Biochemist: What surface does this minibinder cover on its target, a PRD domain-containing protein from Bacillales?

The target sequence is MDTLLERLEILEKSNVITENAKAICSKVIEQFVDEENASRYSMLITHLAMAVTRIERNETVYSPPDIIMNEVYLSSHFPAAVEKVAMIEKWMNGNFPEEERKFLYMHFVNVLSKP

The starting binder is SESIRSRLRFIRLFFRAIREIHKMDKAEIDQKIEELEDSDDDGDEDREIIEKLEKIQDELEEEIEDAEELAARMIKILRRQ

Structural biologist: Two binder helices cover a largely helical, hydrophobic surface dotted with polar and charged groups. None of these binders has been made or assayed, so every structure and outcome is a prediction. Swaps are always in the binder, and the residues they contact are the target's. Each round is compared with the incumbent, the best design so far.

Biochemist: What about isoleucine 21 to valine, isoleucine 49 to leucine and leucine 53 to tyrosine?

Structural biologist: Binder Ile21 touches target His47, Phe103 and Met106, Ile49 grazes Ser14, and Leu53 meets Ile10 and Ser14. Predicted binding is unchanged, so the incumbent stays. Val21 loses Met106 while Tyr53 gains a hydrogen bond to Ser14, possibly an even trade.

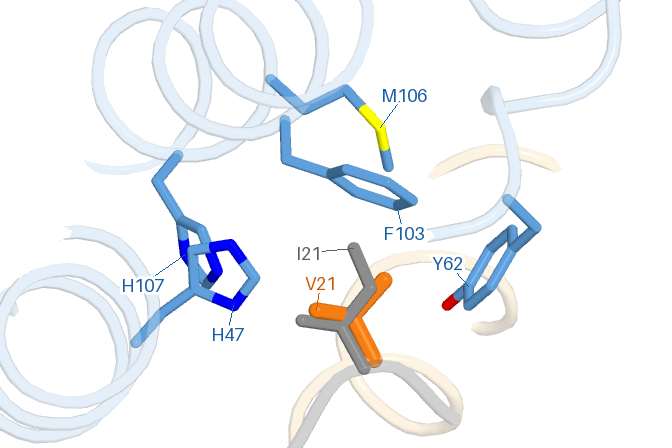
Isoleucine 21 to valine, old side chain gray and new orange, with target residues including His47, Phe103 and Met106 in blue. Here and below, any dashes link polar atoms that lie close in one sampled model; the discussion ignores those that don't recur across predictions.

Biochemist: And lysine 52 to tryptophan?

Structural biologist: Lys52 rests against target Ile10. The swap is predicted to destabilize the complex greatly. Tryptophan keeps that contact, but binder Leu53's more distant neighbor Glu63 shifts from target Ser42 to Met43, and binder Ile18 loses Met106. The bulky ring may disturb how the helices sit.

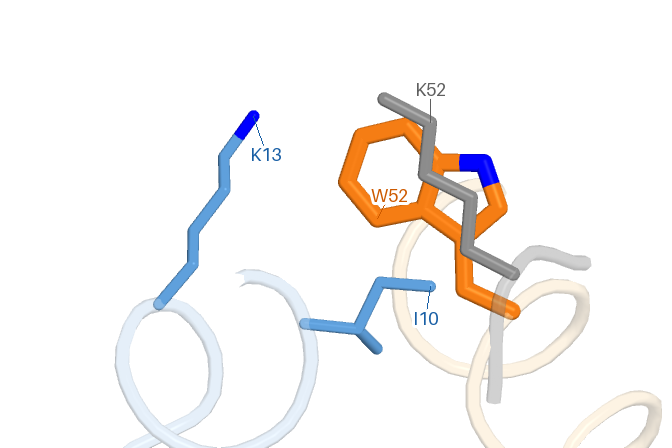
Lysine 52 to tryptophan, beside target Ile10 and Lys13.

Biochemist: Glutamate 48 to leucine?

Structural biologist: Glu48 has no lasting target contact. The variant ranks lower. Leucine finds no partner either, and binder Ile21 loses target Met106, but local contacts don't explain the drop.

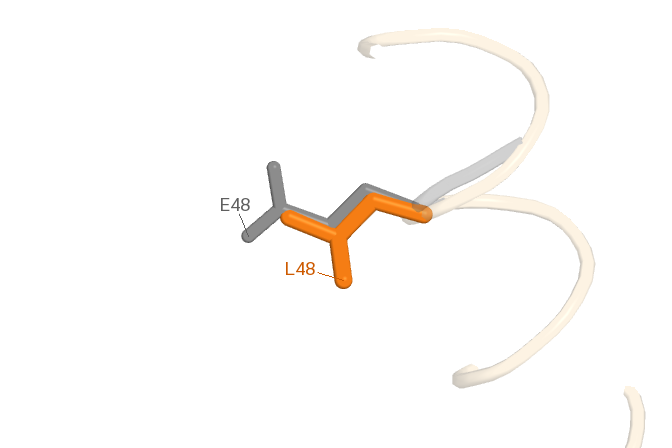
Glutamate 48 to leucine, with no target residue nearby.

Biochemist: How about alanine 17 to isoleucine, isoleucine 18 to leucine and glutamate 28 to lysine?

Structural biologist: Ala17 only brushes target Ile68 and Met106, Ile18 contacts Met43, Met106 and His107, and Glu28 lies on Met50. Predicted binding is improved, and all three swaps enter the incumbent. Ile17 reaches target Pro65, Ile68 and Met106, Leu18 trades Met43 for Asn110, and Lys28 adds a salt bridge to target Glu59. Fuller hydrophobic packing and charge pairing could both contribute, but no swap is isolated.

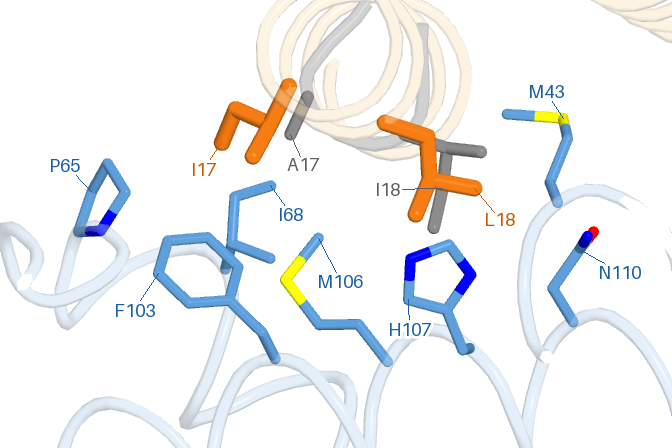
Isoleucine 18 to leucine and alanine 17 to isoleucine, near target Pro65, Ile68, Met106 and Asn110.

Biochemist: Isoleucine 56 to valine?

Structural biologist: Ile56 sits against target Arg7, Ile10 and Leu11. The variant ranks level with the incumbent. Valine keeps only Arg7, though binder Ile49 now meets Ile10, perhaps compensating.

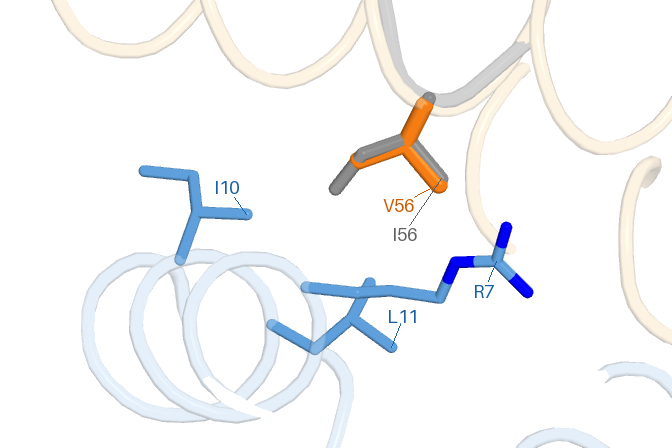
Isoleucine 56 to valine, by target Arg7, Ile10 and Leu11.

Biochemist: What of phenylalanine 14 to histidine, isoleucine 49 to phenylalanine and lysine 52 to asparagine?

Structural biologist: Phe14 spans target Ile68, Val72, Met106 and Asn110, Ile49 skims Ser14, and Lys52 touches Ile10. Together these are expected to hurt. His14 retains just Asn110, with a hydrogen bond, Phe49 meets target Lys13, and Asn52 keeps Ile10. Uncovering the hydrophobic patch is a plausible cause, though the swaps can't be separated.

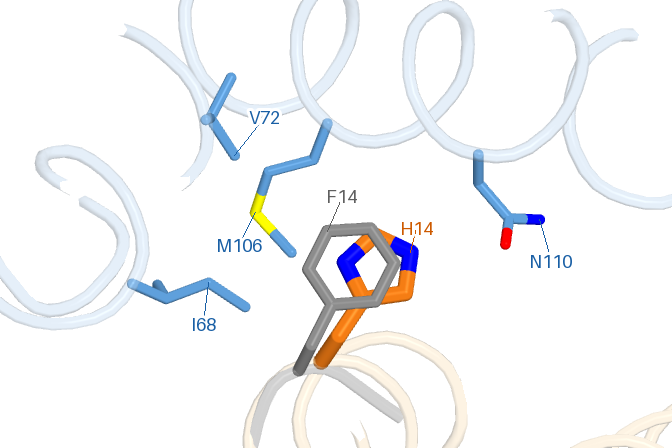
Phenylalanine 14 to histidine, with target Ile68, Val72, Met106 and Asn110.

Biochemist: Phenylalanine 10 to alanine, phenylalanine 15 to isoleucine and lysine 28 to alanine?

Structural biologist: Phe10 covers target Ile68 and Glu71, Phe15 grazes Asn110, and Lys28 engages target Met50 and Glu59. This design is less likely to bind, by the model. Ala10 loses Ile68, Ile15 holds nothing, and Ala28 gives up the salt bridge and scarcely reaches Met50. Binder Leu18 also loses its packing, so several losses probably add up.

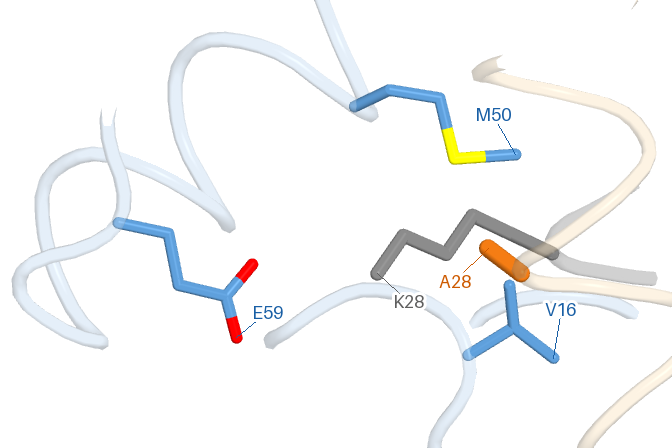
Lysine 28 to alanine, near target Val16, Met50 and Glu59.

Biochemist: And lysine 52 to alanine?

Structural biologist: Lys52 leans on target Ile10. The ranking hardly moves. Alanine still reaches Ile10, suggesting that neither length nor charge is needed here.

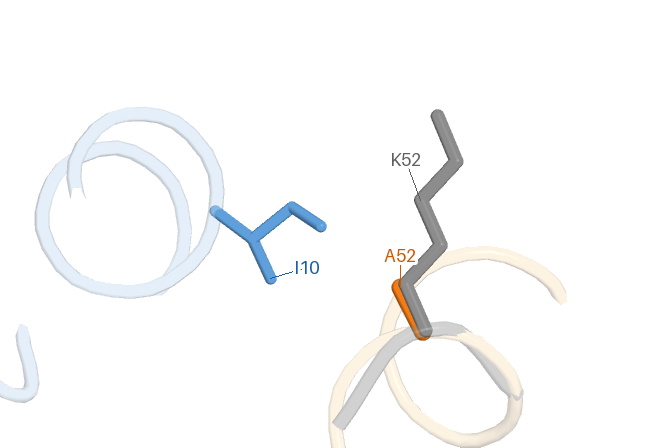
Lysine 52 to alanine, beside target Ile10.

Biochemist: Arginine 19 to isoleucine?

Structural biologist: Arg19 makes no persistent contact with the target. The swap is predicted to stabilize the complex and joins the incumbent. Ile19 also stays off the target, while binder Met24 gains Val61 and binder Ile17 loses Ile68. These contacts don't explain the gain, which may be indirect.

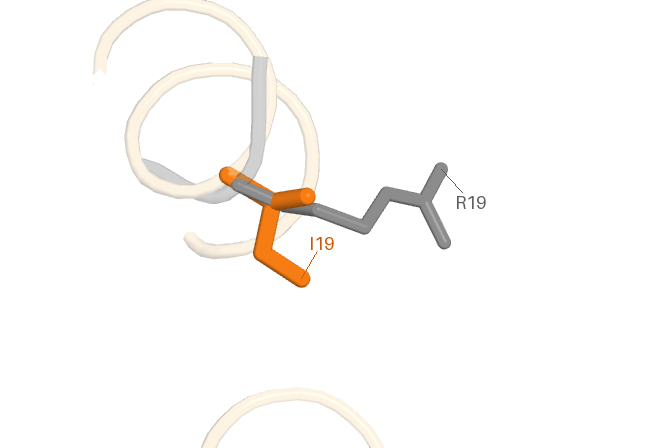
Arginine 19 to isoleucine, with no target residue close enough to show.

Biochemist: What does lysine 52 to glutamine do?

Structural biologist: Lys52 still contacts target Ile10. Predicted binding stays about the same. Glutamine keeps Ile10 and adds a hydrogen bond to target Lys13, which may earn little because water competes for both partners.

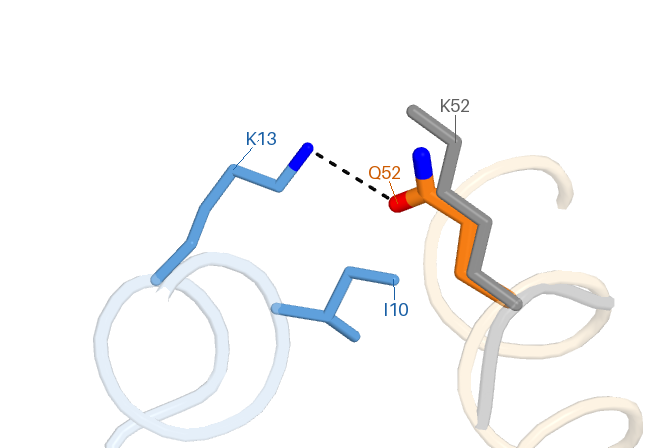
Lysine 52 to glutamine, with target Ile10 and Lys13.

Biochemist: Glutamate 20 to proline, lysine 28 to tryptophan and leucine 70 to isoleucine?

Structural biologist: Glu20 brushes target Tyr62, Lys28 holds target Met50 and Glu59, and Leu70 meets Lys114. This round ranks far lower. Pro20 and Ile70 have no stable partners, and Trp28 keeps only Met50. Proline lacks the backbone amide hydrogen that a helix uses, so it may distort the first helix, though the other swaps could share the blame.

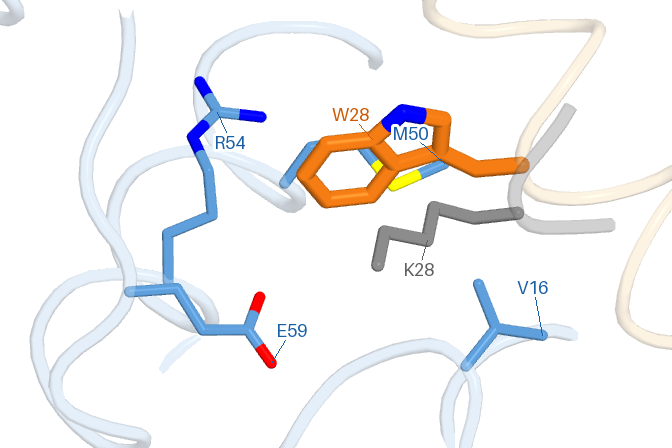
Lysine 28 to tryptophan, among target Val16, Met50, Arg54 and Glu59.

Biochemist: Phenylalanine 10 to tyrosine?

Structural biologist: Phe10 lies across target Ile68 and Glu71. The swap is expected neither to help nor to hurt. Tyrosine keeps both contacts, so the shared ring presumably does the work.

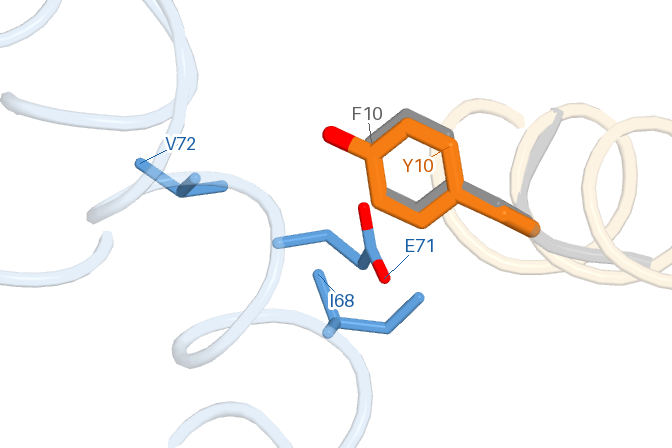
Phenylalanine 10 to tyrosine, by target Ile68, Glu71 and Val72.

Biochemist: How about phenylalanine 14 to leucine, leucine 18 to tyrosine and lysine 55 to proline?

Structural biologist: Phe14 contacts target Ile68, Val72, Met106 and Asn110, Leu18 meets Met106, His107 and Asn110, and Lys55 has no regular partner. Predicted binding is sharply reduced. Leu14 loses Val72 and Asn110, Tyr18 sits on Met43 and His107, and Pro55 stays off the target. Poorer packing, a proline within the second helix, or both could be responsible.

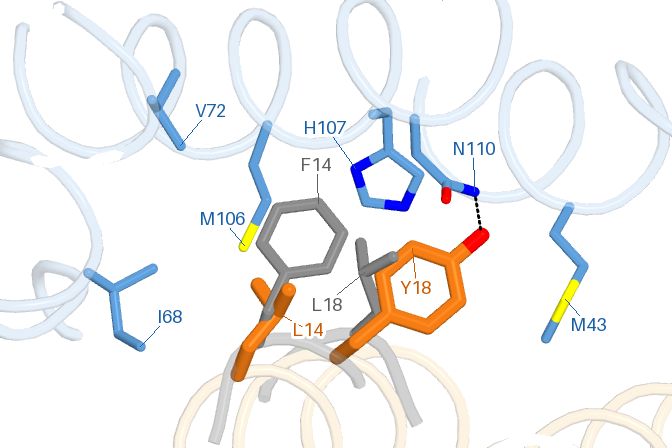
Leucine 18 to tyrosine and phenylalanine 14 to leucine, near target Met43, Val72, Met106 and His107.

Biochemist: Lysine 32 to arginine?

Structural biologist: Lys32 rests on target Ser14 and Val16. By the model, binding is about as likely as before. Arginine keeps Val16 and hydrogen-bonds to the Ser14 backbone, so either long, positive side chain seems to serve.

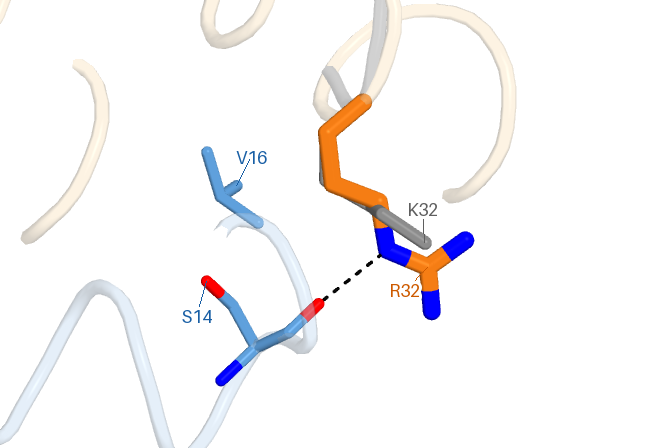
Lysine 32 to arginine, beside target Ser14 and Val16.

Biochemist: And isoleucine 29 to valine?

Structural biologist: Ile29 nestles against target Leu11 and Met50. The two designs rank alike. Valine only just reaches those residues, which suggests that close packing here is dispensable.

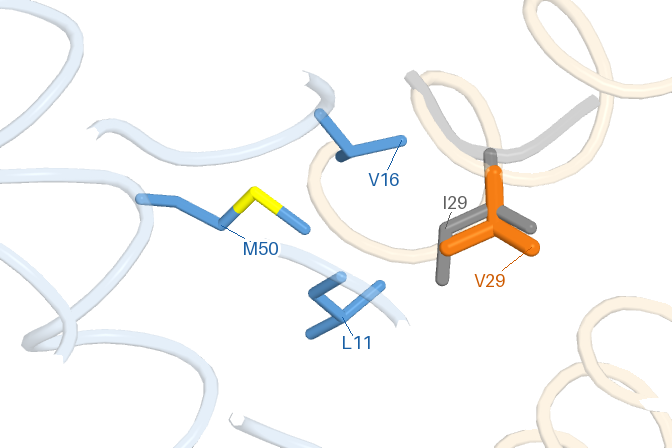
Isoleucine 29 to valine, with target Leu11, Val16 and Met50.

Biochemist: Leucine 18 to methionine, glutamate 63 to lysine and alanine 67 to glutamate?

Structural biologist: Leu18 touches target Met106, His107 and Asn110, Glu63 pairs with Arg7 and hydrogen-bonds to Ser42, and Ala67 skims Met43. Predicted binding is essentially unchanged. Met18 preserves its partners, Glu67 still skims Met43, and Lys63 instead hydrogen-bonds to target Ser39 and lies against Met43. Those contacts may offset the lost salt bridge.

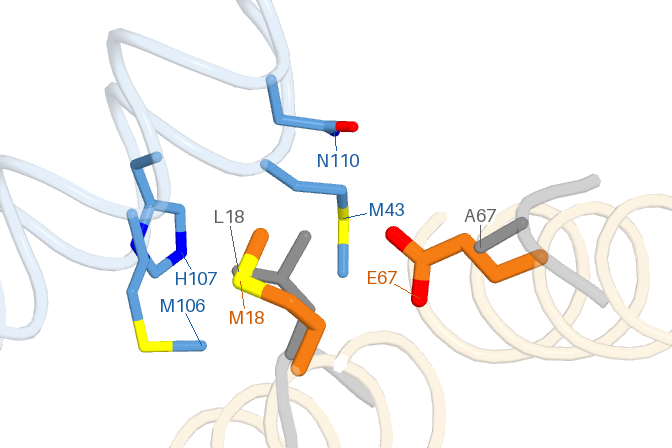
Leucine 18 to methionine and alanine 67 to glutamate, near target Met43, Met106, His107 and Asn110.

Biochemist: Isoleucine 21 to alanine?

Structural biologist: Ile21 contacts target His47 and Phe103. The model sees little difference. Alanine keeps only Phe103, while binder Ile17 regains Ile68, so bulk at position 21 appears optional.

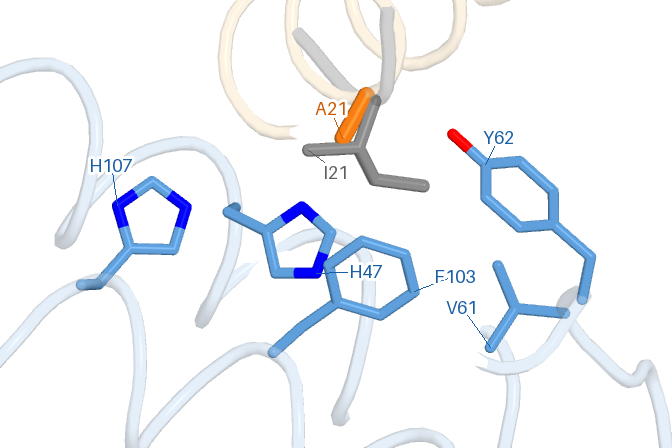
Isoleucine 21 to alanine, near target His47, Tyr62 and Phe103.

Biochemist: What about isoleucine 17 to tyrosine?

Structural biologist: In the incumbent, Ile17 meets target Pro65, Phe103 and Met106. The complex is predicted to be about equally stable. Tyrosine keeps Pro65 and exchanges the others for Tyr62 and Ile68, apparently finding comparable packing.

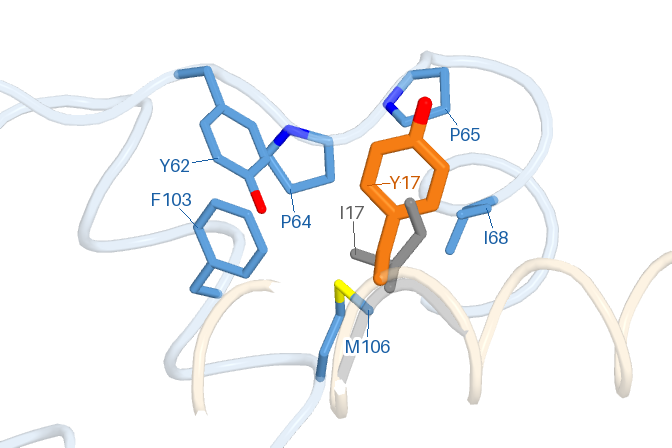
Isoleucine 17 to tyrosine, among target Tyr62, Pro65, Ile68, Phe103 and Met106.

Biochemist: Lysine 28 to histidine?

Structural biologist: Lys28 lies on target Met50 and forms a salt bridge with target Glu59. This round ranks about the same. Histidine keeps Met50 without the bridge, suggesting that the charge pair isn't essential.

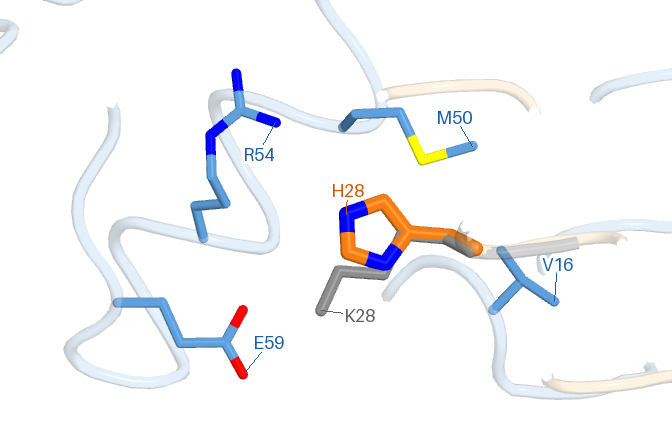
Lysine 28 to histidine, with target Met50, Arg54 and Glu59.

Biochemist: Which design comes out best?

Structural biologist: The incumbent carrying alanine 17 to isoleucine, isoleucine 18 to leucine, arginine 19 to isoleucine and glutamate 28 to lysine. No other swap is kept. It ranks far higher than the start, and its interface is predicted with confidence.

Its sequence is SESIRSRLRFIRLFFRILIEIHKMDKAKIDQKIEELEDSDDDGDEDREIIEKLEKIQDELEEEIEDAEELAARMIKILRRQ

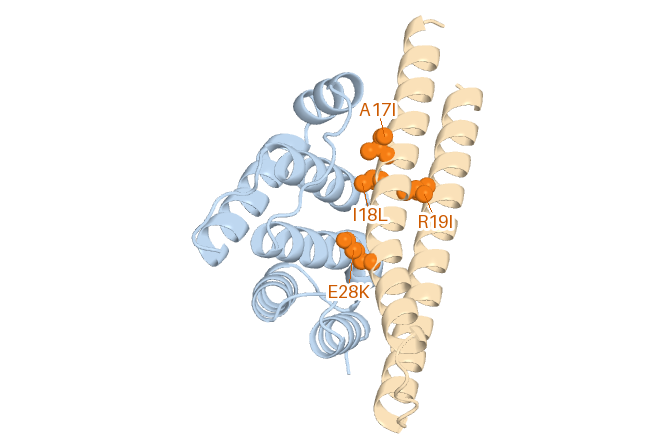
The final complex, target pale blue and binder pale orange, with side chains that differ from the start as orange spheres.

Biochemist: So what does this target want from a binder?

Structural biologist: The predictions favor a hydrophobic face on the first helix: aromatic rings at binder positions 10 and 14 and sizable nonpolar side chains at 17 and 18, covering the target around Pro65, Ile68, Val72, Phe103 and Met106. They also favor isoleucine over arginine at 19, for unclear reasons. Binder Asp25, never varied, pairs with target His47 and Arg54, while lysine or histidine suits position 28 near target Glu59.

On the second helix, binder Leu53 and Ile56 cover target Ile10, and binder Glu59 and Glu63 face target Arg7. Positions 21, 29, 52 and 56 each tolerate a smaller side chain, and extra hydrogen bonds bring no evident gain. The predictions disfavor tryptophan at 52 and leucine at 48. From combined swaps, and so less certainly, they also argue against prolines within the helices and against giving up the large hydrophobic rings at 10 and 14.